# Fitting a minibinder to a histidine phosphatase family protein

The surface this binder covers combines a helical patch, rich in tryptophan and other hydrophobic residues, with neighbouring loops and a scattering of charges. It belongs to a histidine phosphatase family protein from Polymorphobacter, possibly one domain of the full protein. Every structure and outcome here is computed, and none is measured.

Target sequence: MRVRRVVLVRHTEVARAWRGRCYGRSDVGLSRAGTRAARDLVDQWTGPVDAIVHSGSRRAAILAGWLGARLGIAPVIDFDWRERDFGAWEGLSWTAIWRATGPAMDGMLTAPDTFRPGGGETTRNLVDRAARAWVRLPDGDRVVVVAHGGPIAAVRLIQERAAIGEIAAFIPAPGSITDLCRDTRAVVD

Starting binder, 64 residues: MLSEEVKKALEKFAENNKKNGITLENLEKFAEKLQKKFGEKFSPALLAYYFQQDYGSPIEFIKK

Predicted complex (target, then binder):
């Protein structure tokens, strides 16, 4: 069996009006600086690519579409790469959320199997669907995924065999690239 | 809404920990300092997601 690579790209900076706000599944676009960074990343891209997958969210689709156009590869959508569903928290500033919840929001760290931020997804829900998205990746020696902080962190956490409550430690920077080895064995516990 | 002084404190904390990362321990200590200075309670979860969403600063939970 060949060792295959998965290149995970977190979308670049979102629109400035959303800075400090929870945006999850909300279909927020990129800032002007984020748009330039996405173009630069595509223009500077090197190395082989056999397939491109993205989450379907506008902020991921832009970079994936430009990369696909440059390389002659039609991207594939898998919605399980979408950011965590934060439910009713989406659109609120993080400080407004804290004022509404108090210490209960720490459940994101301390109760990862049961706490639903905004009534959305538990951390377990996110990790499980990211694991399914990982298994569904197309064949190829190097597959590119353009996605979000949450699902990328979930895959990294699984690879490191860390506790799911530690997921925030694995969230990569916007516009960053994470290169992982795709093992033929399942990584979901 | 965050005051400008609190926003500056958050940004300075992120910059100071850019290379070494933000641990759960130093987030908790930082939250205590914010409460002491500004009278505002900030949970570690709030701070972790605030910093990681927009800044992507590495947050290193105590690992070993």
């Amino acid at each position: 069996m060949r060792v295959r690579r998965v290149v995970l790209v977190r979308h670049t900076e979102v629109a400035r009006a959303w800075r400090g706000r929870c945006y999850g599944r909300s279909d927020v676009g990129l800032s002007r600086a984020g748009t330039r960074a996405a173009r630069d990343l595509v223009d500077q891209w090197t190395g082989p690519v056999d397939a491109i997958v993205h989450s379907g969210s506008r902020r991921a689709a832009i970079l994936a579409g430009w990369l696909g156009a440059r390389l002659g590869i039609a991207p594939v959508i898998d919605f399980d790469w979408r950011e965590r569903d934060f439910g009713a928290w989406e659109g609120l500033s993080w400080t407004a959320i804290w004022r509404a919840t108090g210490p209960a929001m720490d459940g994101m760290l301390t109760a990862p199997d049961t706490f639903r931020p905004g009534g959305g997804e538990t951390t377990r829900n996110l990790v499980d669907r990211a694991a399914r998205a990982w298994v569904r990746l197309p064949d190829g020696d190097r597959v590119v995924v353009v996605a979000h902080g949450g699902p990328i962190a979930a895959v990294r956490l699984i690879q490191e065999r860390a506790a799911i409550g530690e997921i925030a430690a694995f969230i990569p920077a916007p516009g960053s690239i994470t290169d992982l080895c795709r093992d033929t064995r399942a990584v979901v516990d | 809404m965050l005051s400008e002084e609190v926003k500056k404190a958050l940004e300075k904390f992120a910059e100071n920990n850019k290379k070494n990362g933000i641990t759960l321990e130093n987030l908790e200590k930082f939250a205590e300092k914010l409460q002491k200075k500004f009278g505002e309670k900030f949970s570690p979860a709030l701070l972790a997601y605030y910093f990681q969403q927009d800044y992507g600063s590495p947050i290193e939970f105590i690992k070993k």

Each candidate makes substitutions in the baseline, the best binder so far, and is compared with it.

## 1. What does phenylalanine do at position 45?

A45F enlarges a residue in the binder's third helix that touches the target's M105, D106 and L109, with a backbone hydrogen bond to D106. The candidate is a poorer predicted binder and is dropped. It has no reliable docked position, perhaps because the ring is too bulky here.

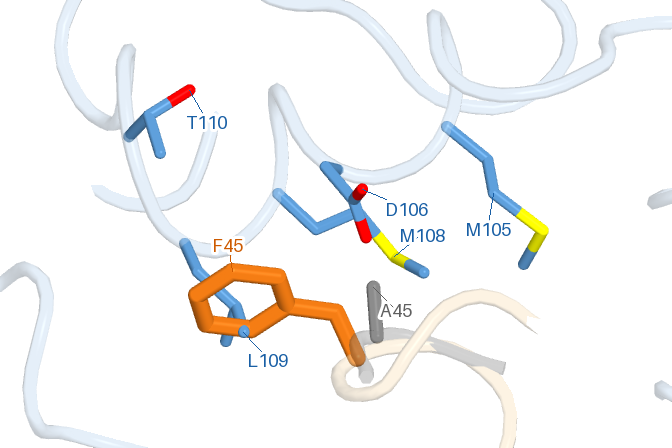
A45F overlaid on the earlier pose near M105, D106 and L109, with the old side chain gray, the new one orange and target residues blue. Throughout, dashed lines are the polar contacts of just the one model drawn; the discussion ignores those that don't recur across predictions.

## 2. How does phenylalanine fare at position 46?

L46F replaces a leucine lying against the target's W94, W98 and M105. The predicted effect is positive, making this the baseline. F46 keeps those partners and adds T95, although binder Y49 loses target A168. A flat ring probably suits this tryptophan-lined patch.

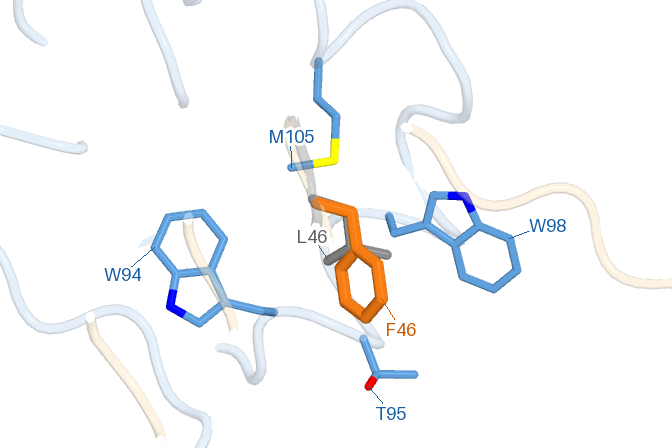
L46F beside the target's W94, T95, W98 and M105.

## 3. What happens with asparagines at 52 and 54?

In Q52N/D54N, the original glutamine touches target I171 and hydrogen-bonds to R10 through its backbone. The aspartate contacts target R19 and G20, bonding to the latter's backbone. The pair is superior by the score and is kept. N52 hydrogen-bonds to R10, while N54 simply rests on G20. These contacts do not explain the gain, and neither substitution can be credited alone.

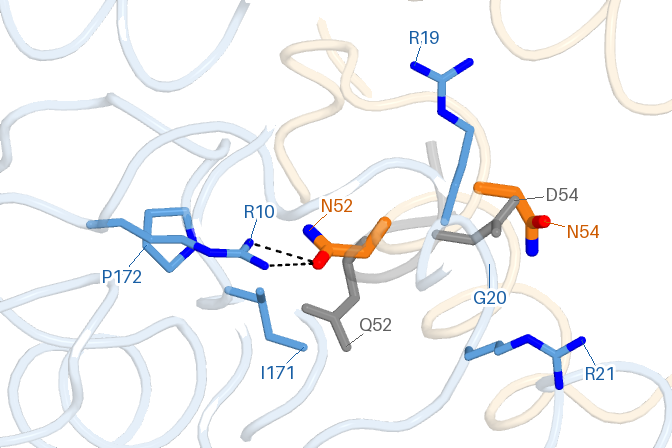
Q52N/D54N with the target's R10, R19, G20 and I171.

## 4. What about a charge at position 45?

A45D puts an acid in place of the alanine beside target M105, D106 and L109. This is a far poorer predicted binder, so alanine stays. No convincing pose emerges. The carboxylate would probably be repelled by D106 and poorly hydrated among hydrophobic neighbours.

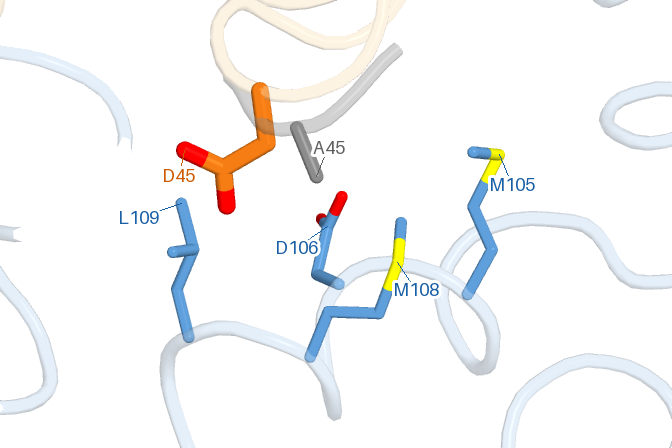
A45D near the target's M105, D106, M108 and L109.

## 5. How does glutamine compare with leucine at position 2?

L2Q changes a loop residue that leans on target T95. The candidate is inferior by the score and is set aside. Q2 finds no lasting partner, though binder N52 picks up target I171. This position may prefer a nonpolar side chain.

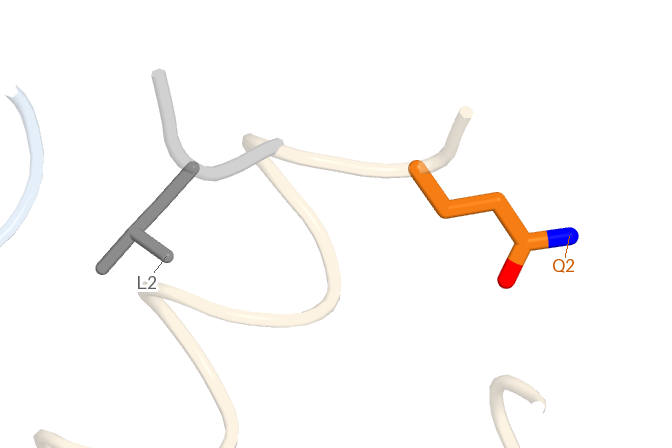
L2Q with the old binder overlaid on the new pose and no target residue near enough to draw.

## 6. What does valine do at position 45?

A45V adds two methyl groups to the alanine facing target M105, D106 and L109. The result is a better predicted binder and the new baseline. V45 touches D106 and L109, without the M105 contact or backbone hydrogen bond. Since phenylalanine and aspartate both scored lower, the site seems to favor a compact hydrophobic group.

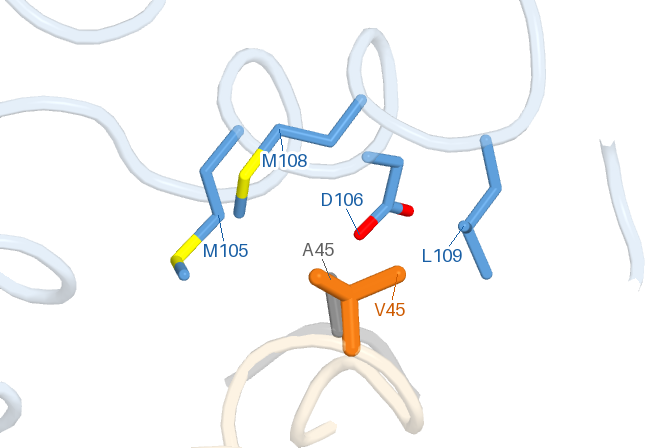
A45V beside the target's M105, D106, M108 and L109.

## 7. How does asparagine fare at position 2?

L2N puts a short amide where leucine meets target T95. The predicted effect is strongly negative, and leucine remains. N2 has no stable target contact. Binder M1 also loses its hydrogen bond to target R99, and binder E40 its links to W98 and R99. A polar residue here may loosen this whole edge.

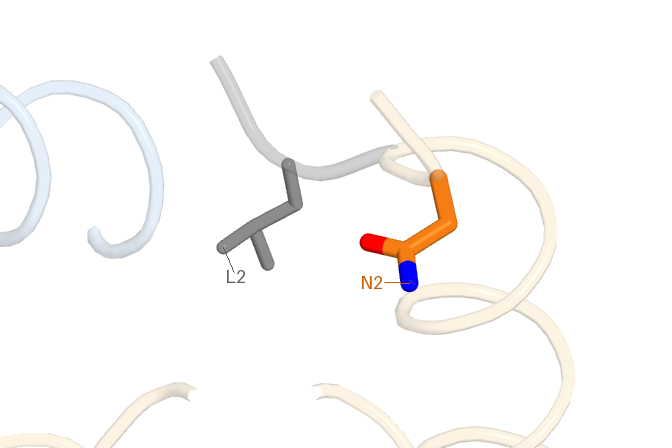
L2N with the old binder overlaid on the new pose and no target residue within drawing range.

## 8. What follows from trading charge for leucine at 60?

E60L removes a loop glutamate that forms a salt bridge with target R156. This candidate is far superior by the score and becomes the baseline. L60 makes a backbone-to-backbone hydrogen bond with target A169. Binder P58 gains target P172 and binder I59 gains A168 and A169, while binder K63 loses F170. The loop apparently settles against a nonpolar stretch, which may be worth more than the salt bridge.

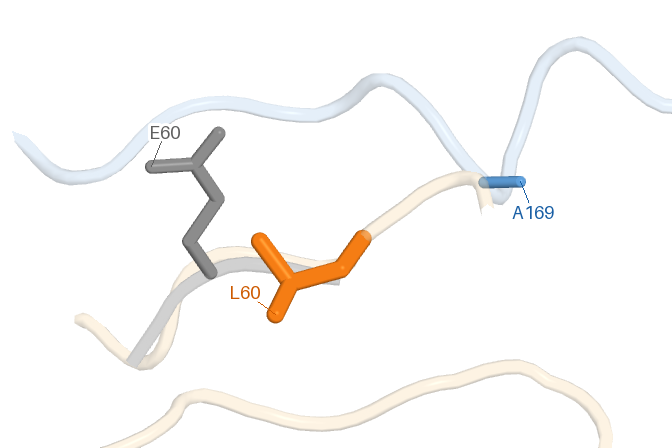
E60L near target A169, with the old binder overlaid on the new pose.

## 9. How does isoleucine compare at position 46?

F46I replaces the ring resting on target W94, T95, W98 and M105. The candidate is a much poorer predicted binder, so F46 stays. Its placement on the target is uncertain. Leucine did dock here, suggesting that shape matters: isoleucine branches close to the backbone and may fit the tryptophans badly.

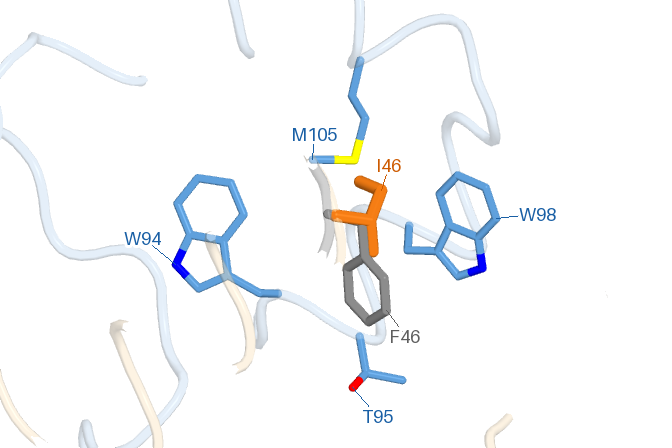
F46I overlaid on the earlier pose beside target W94, T95, W98 and M105.

## 10. What happens when position 53 shrinks?

Q53A trims a glutamine that now touches target G20, Y23 and W94, hydrogen-bonding to Y23 and, backbone to backbone, to G20. The predicted effect is positive, and the substitution is carried forward. A53 retains only the G20 interactions. Fewer contacts do not explain a gain, but alanine may stabilize the helix or avoid burying a polar group.

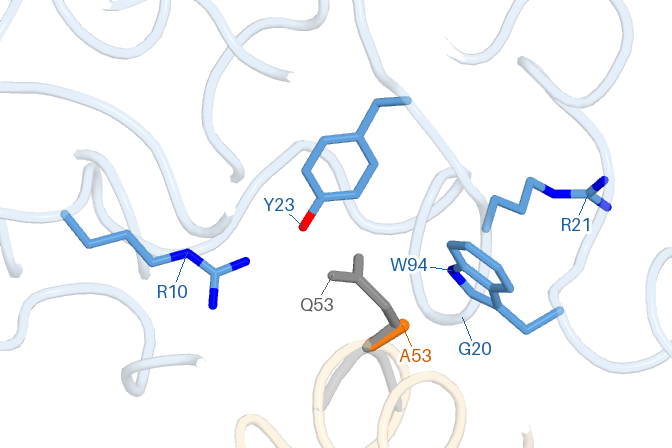
Q53A with the target's G20, Y23 and W94.

## 11. What about isoleucine at position 2?

L2I swaps the leucine on target T95 for its isomer. The score is essentially unchanged, and so is the baseline. I2 still touches T95, joined by binder Y50. Either hydrophobic shape seems acceptable.

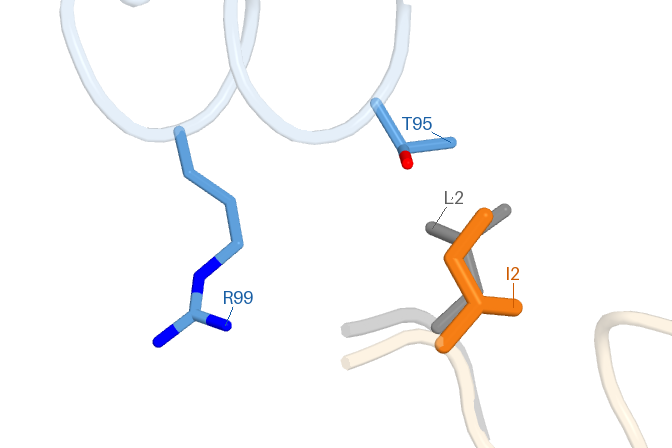
L2I near the target's T95 and R99.

## 12. What does lysine do at position 61?

F61K replaces a ring contacting target E160, A162, A169 and F170, at a position whose backbone bonds to A169. The predicted effect is neutral, so F61 stays. K61 keeps both A169 interactions and forms a salt bridge with target E166, which may offset the lost packing.

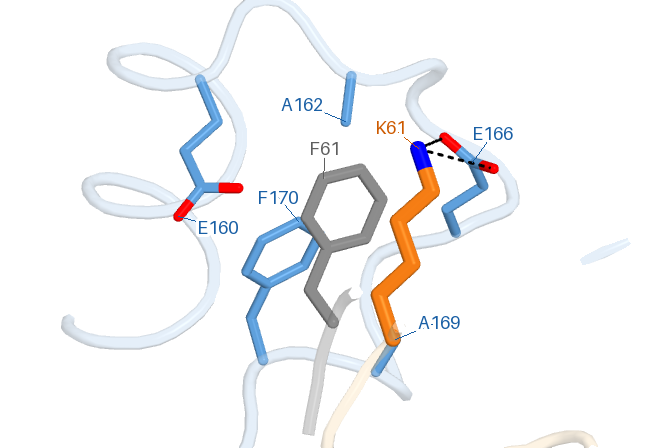
F61K among the target's E160, A162, E166, A169 and F170.

## 13. How does histidine fare at position 49?

Y49H shrinks a ring that touches target W94, M108 and I171. The candidate is a comparable predicted binder and is not adopted. H49 reaches only W94, suggesting that the other two contacts are dispensable.

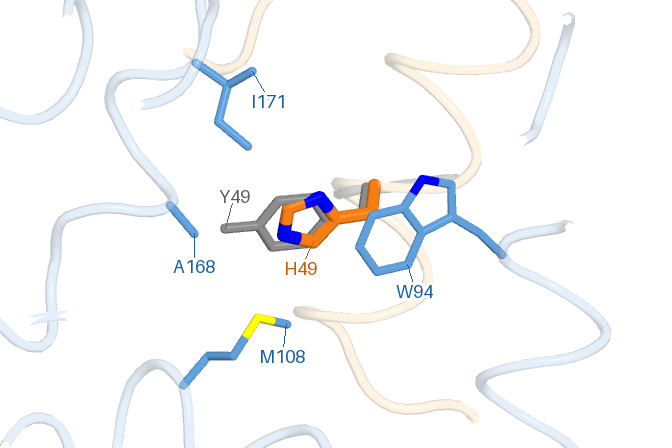
Y49H beside the target's W94, M108 and I171.

## 14. What does an extra methyl do at 43?

S43T alters a serine that touches target W98 and hydrogen-bonds to D106. The two designs are level by the score, and serine remains. T43 keeps both interactions and adds target P103, while binder E40 loses its salt bridge to R99. The shared hydroxyl probably does the same job in both.

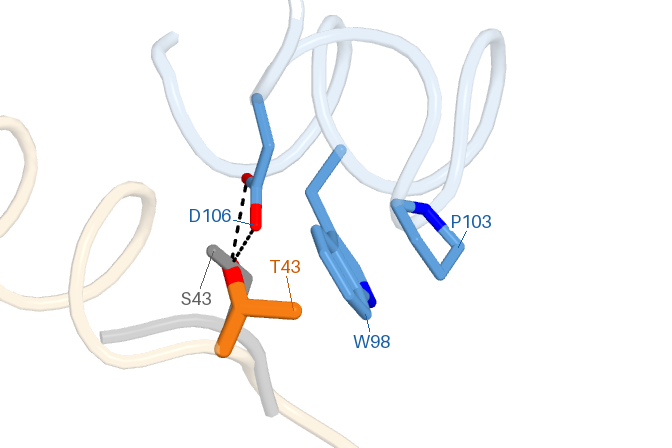
S43T with the target's W98, P103 and D106.

## 15. What about arginine at position 56?

G56R adds a long, charged side chain to a loop glycine that only grazes target A173 and P174. The predicted effect is negative, and glycine stays. R56 touches target E13 but sits near R16 and R19. Despite gains elsewhere, binder N52 loses target I171 and P172, and binder P58 loses P172. Repulsion or reduced loop flexibility could be responsible.

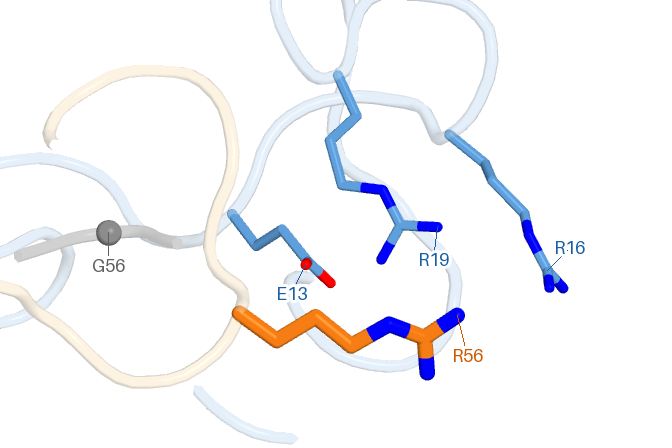
G56R near target E13, R16 and R19, with the old binder overlaid on the new pose.

## 16. How does methionine compare at position 2?

L2M puts a more flexible chain in place of the leucine on target T95. The score hardly moves, and the baseline stands. M2 only brushes T95, and binder E40 loses its salt bridge to R99. Nonpolar character may matter more here than close packing.

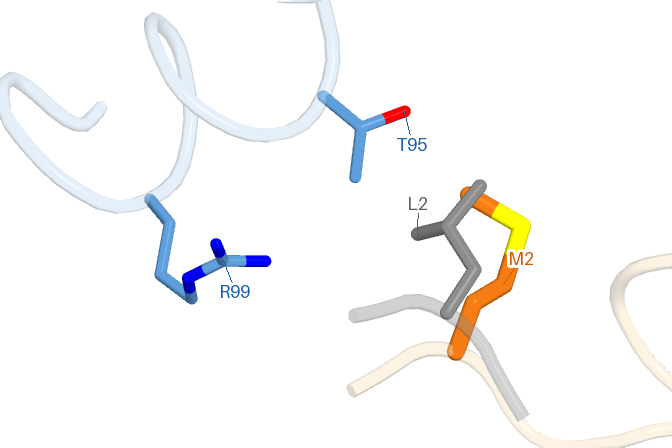
L2M near the target's T95 and R99.

## 17. What does leucine do at position 61?

F61L removes the ring beside target E160, A162, A169 and F170. The candidate is neither superior nor inferior by the score, so F61 is retained. L61 touches E166, A169 and F170. The backbone bond to A169 survives, as with lysine, and may matter more than the side chain.

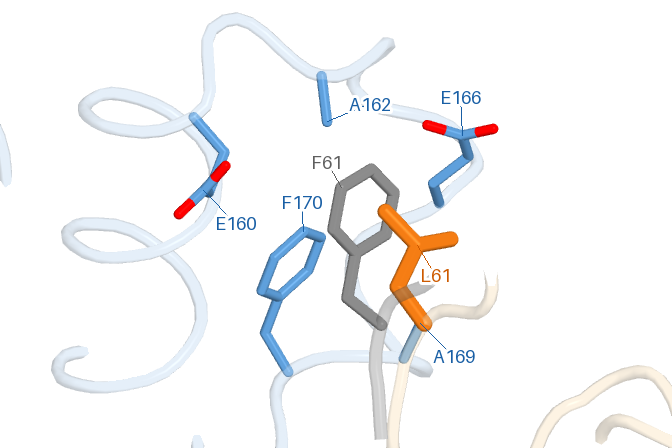
F61L among the target's E160, A162, E166, A169 and F170.

## 18. What about arginine at position 1?

M1R changes a residue whose backbone hydrogen-bonds to target R99. The predicted effect is negligible, and methionine stays. R1 makes the same bond, which needs no particular side chain.

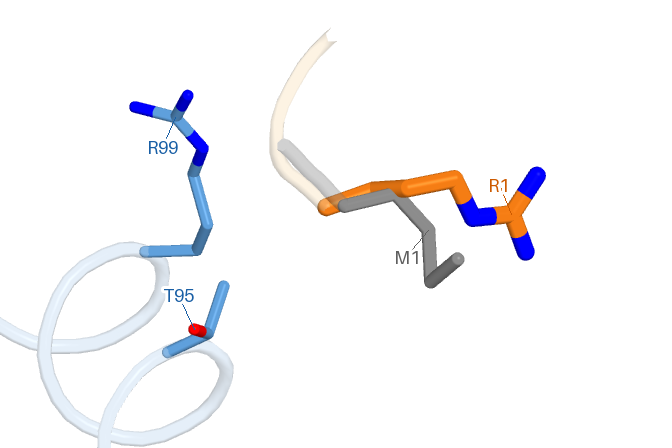
M1R near the target's T95 and R99.

## What this target wants

The best design is candidate 10, carrying A45V/L46F/Q52N/Q53A/D54N/E60L. It is a far better predicted binder than the start, with a confidently modelled interface.

Final sequence: MLSEEVKKALEKFAENNKKNGITLENLEKFAEKLQKKFGEKFSPVFLAYYFNANYGSPILFIKK

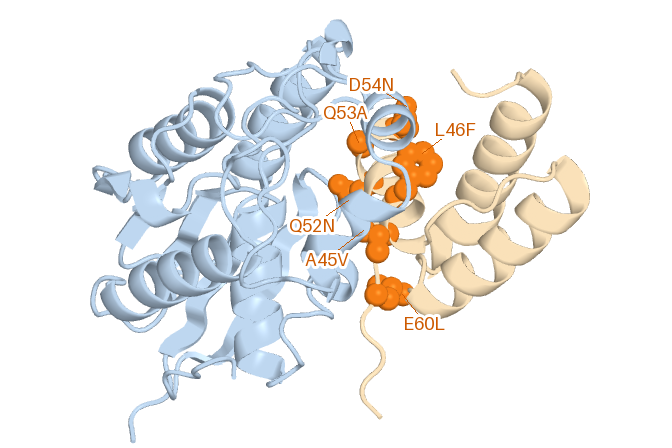
The final complex, with the target pale blue, the binder pale orange and substituted side chains as orange spheres.

On the binder's third helix, the predictions favor a compact hydrophobic residue at 45, against target D106 and L109, and an aromatic ring at 46, against W94, W98 and M105. Alanine is preferred to glutamine at 53. Asparagines at 52 and 54 are supported only as a pair, with N52 bonding to target R10 and P172.

In the binder's C-terminal loop, they favor leucine over glutamate at 60, with P58, I59 and F61 lying along target residues 168 to 173. Leucine 60 is not itself a listed contact in the final model, so its benefit may be indirect. Position 2 does best with a nonpolar side chain, while 1, 43, 49 and 61 tolerate the alternatives tried.

The predictions argue against a large ring or an acid at 45, isoleucine at 46, polar amides at 2, and arginine at 56, where the target already carries positive charge.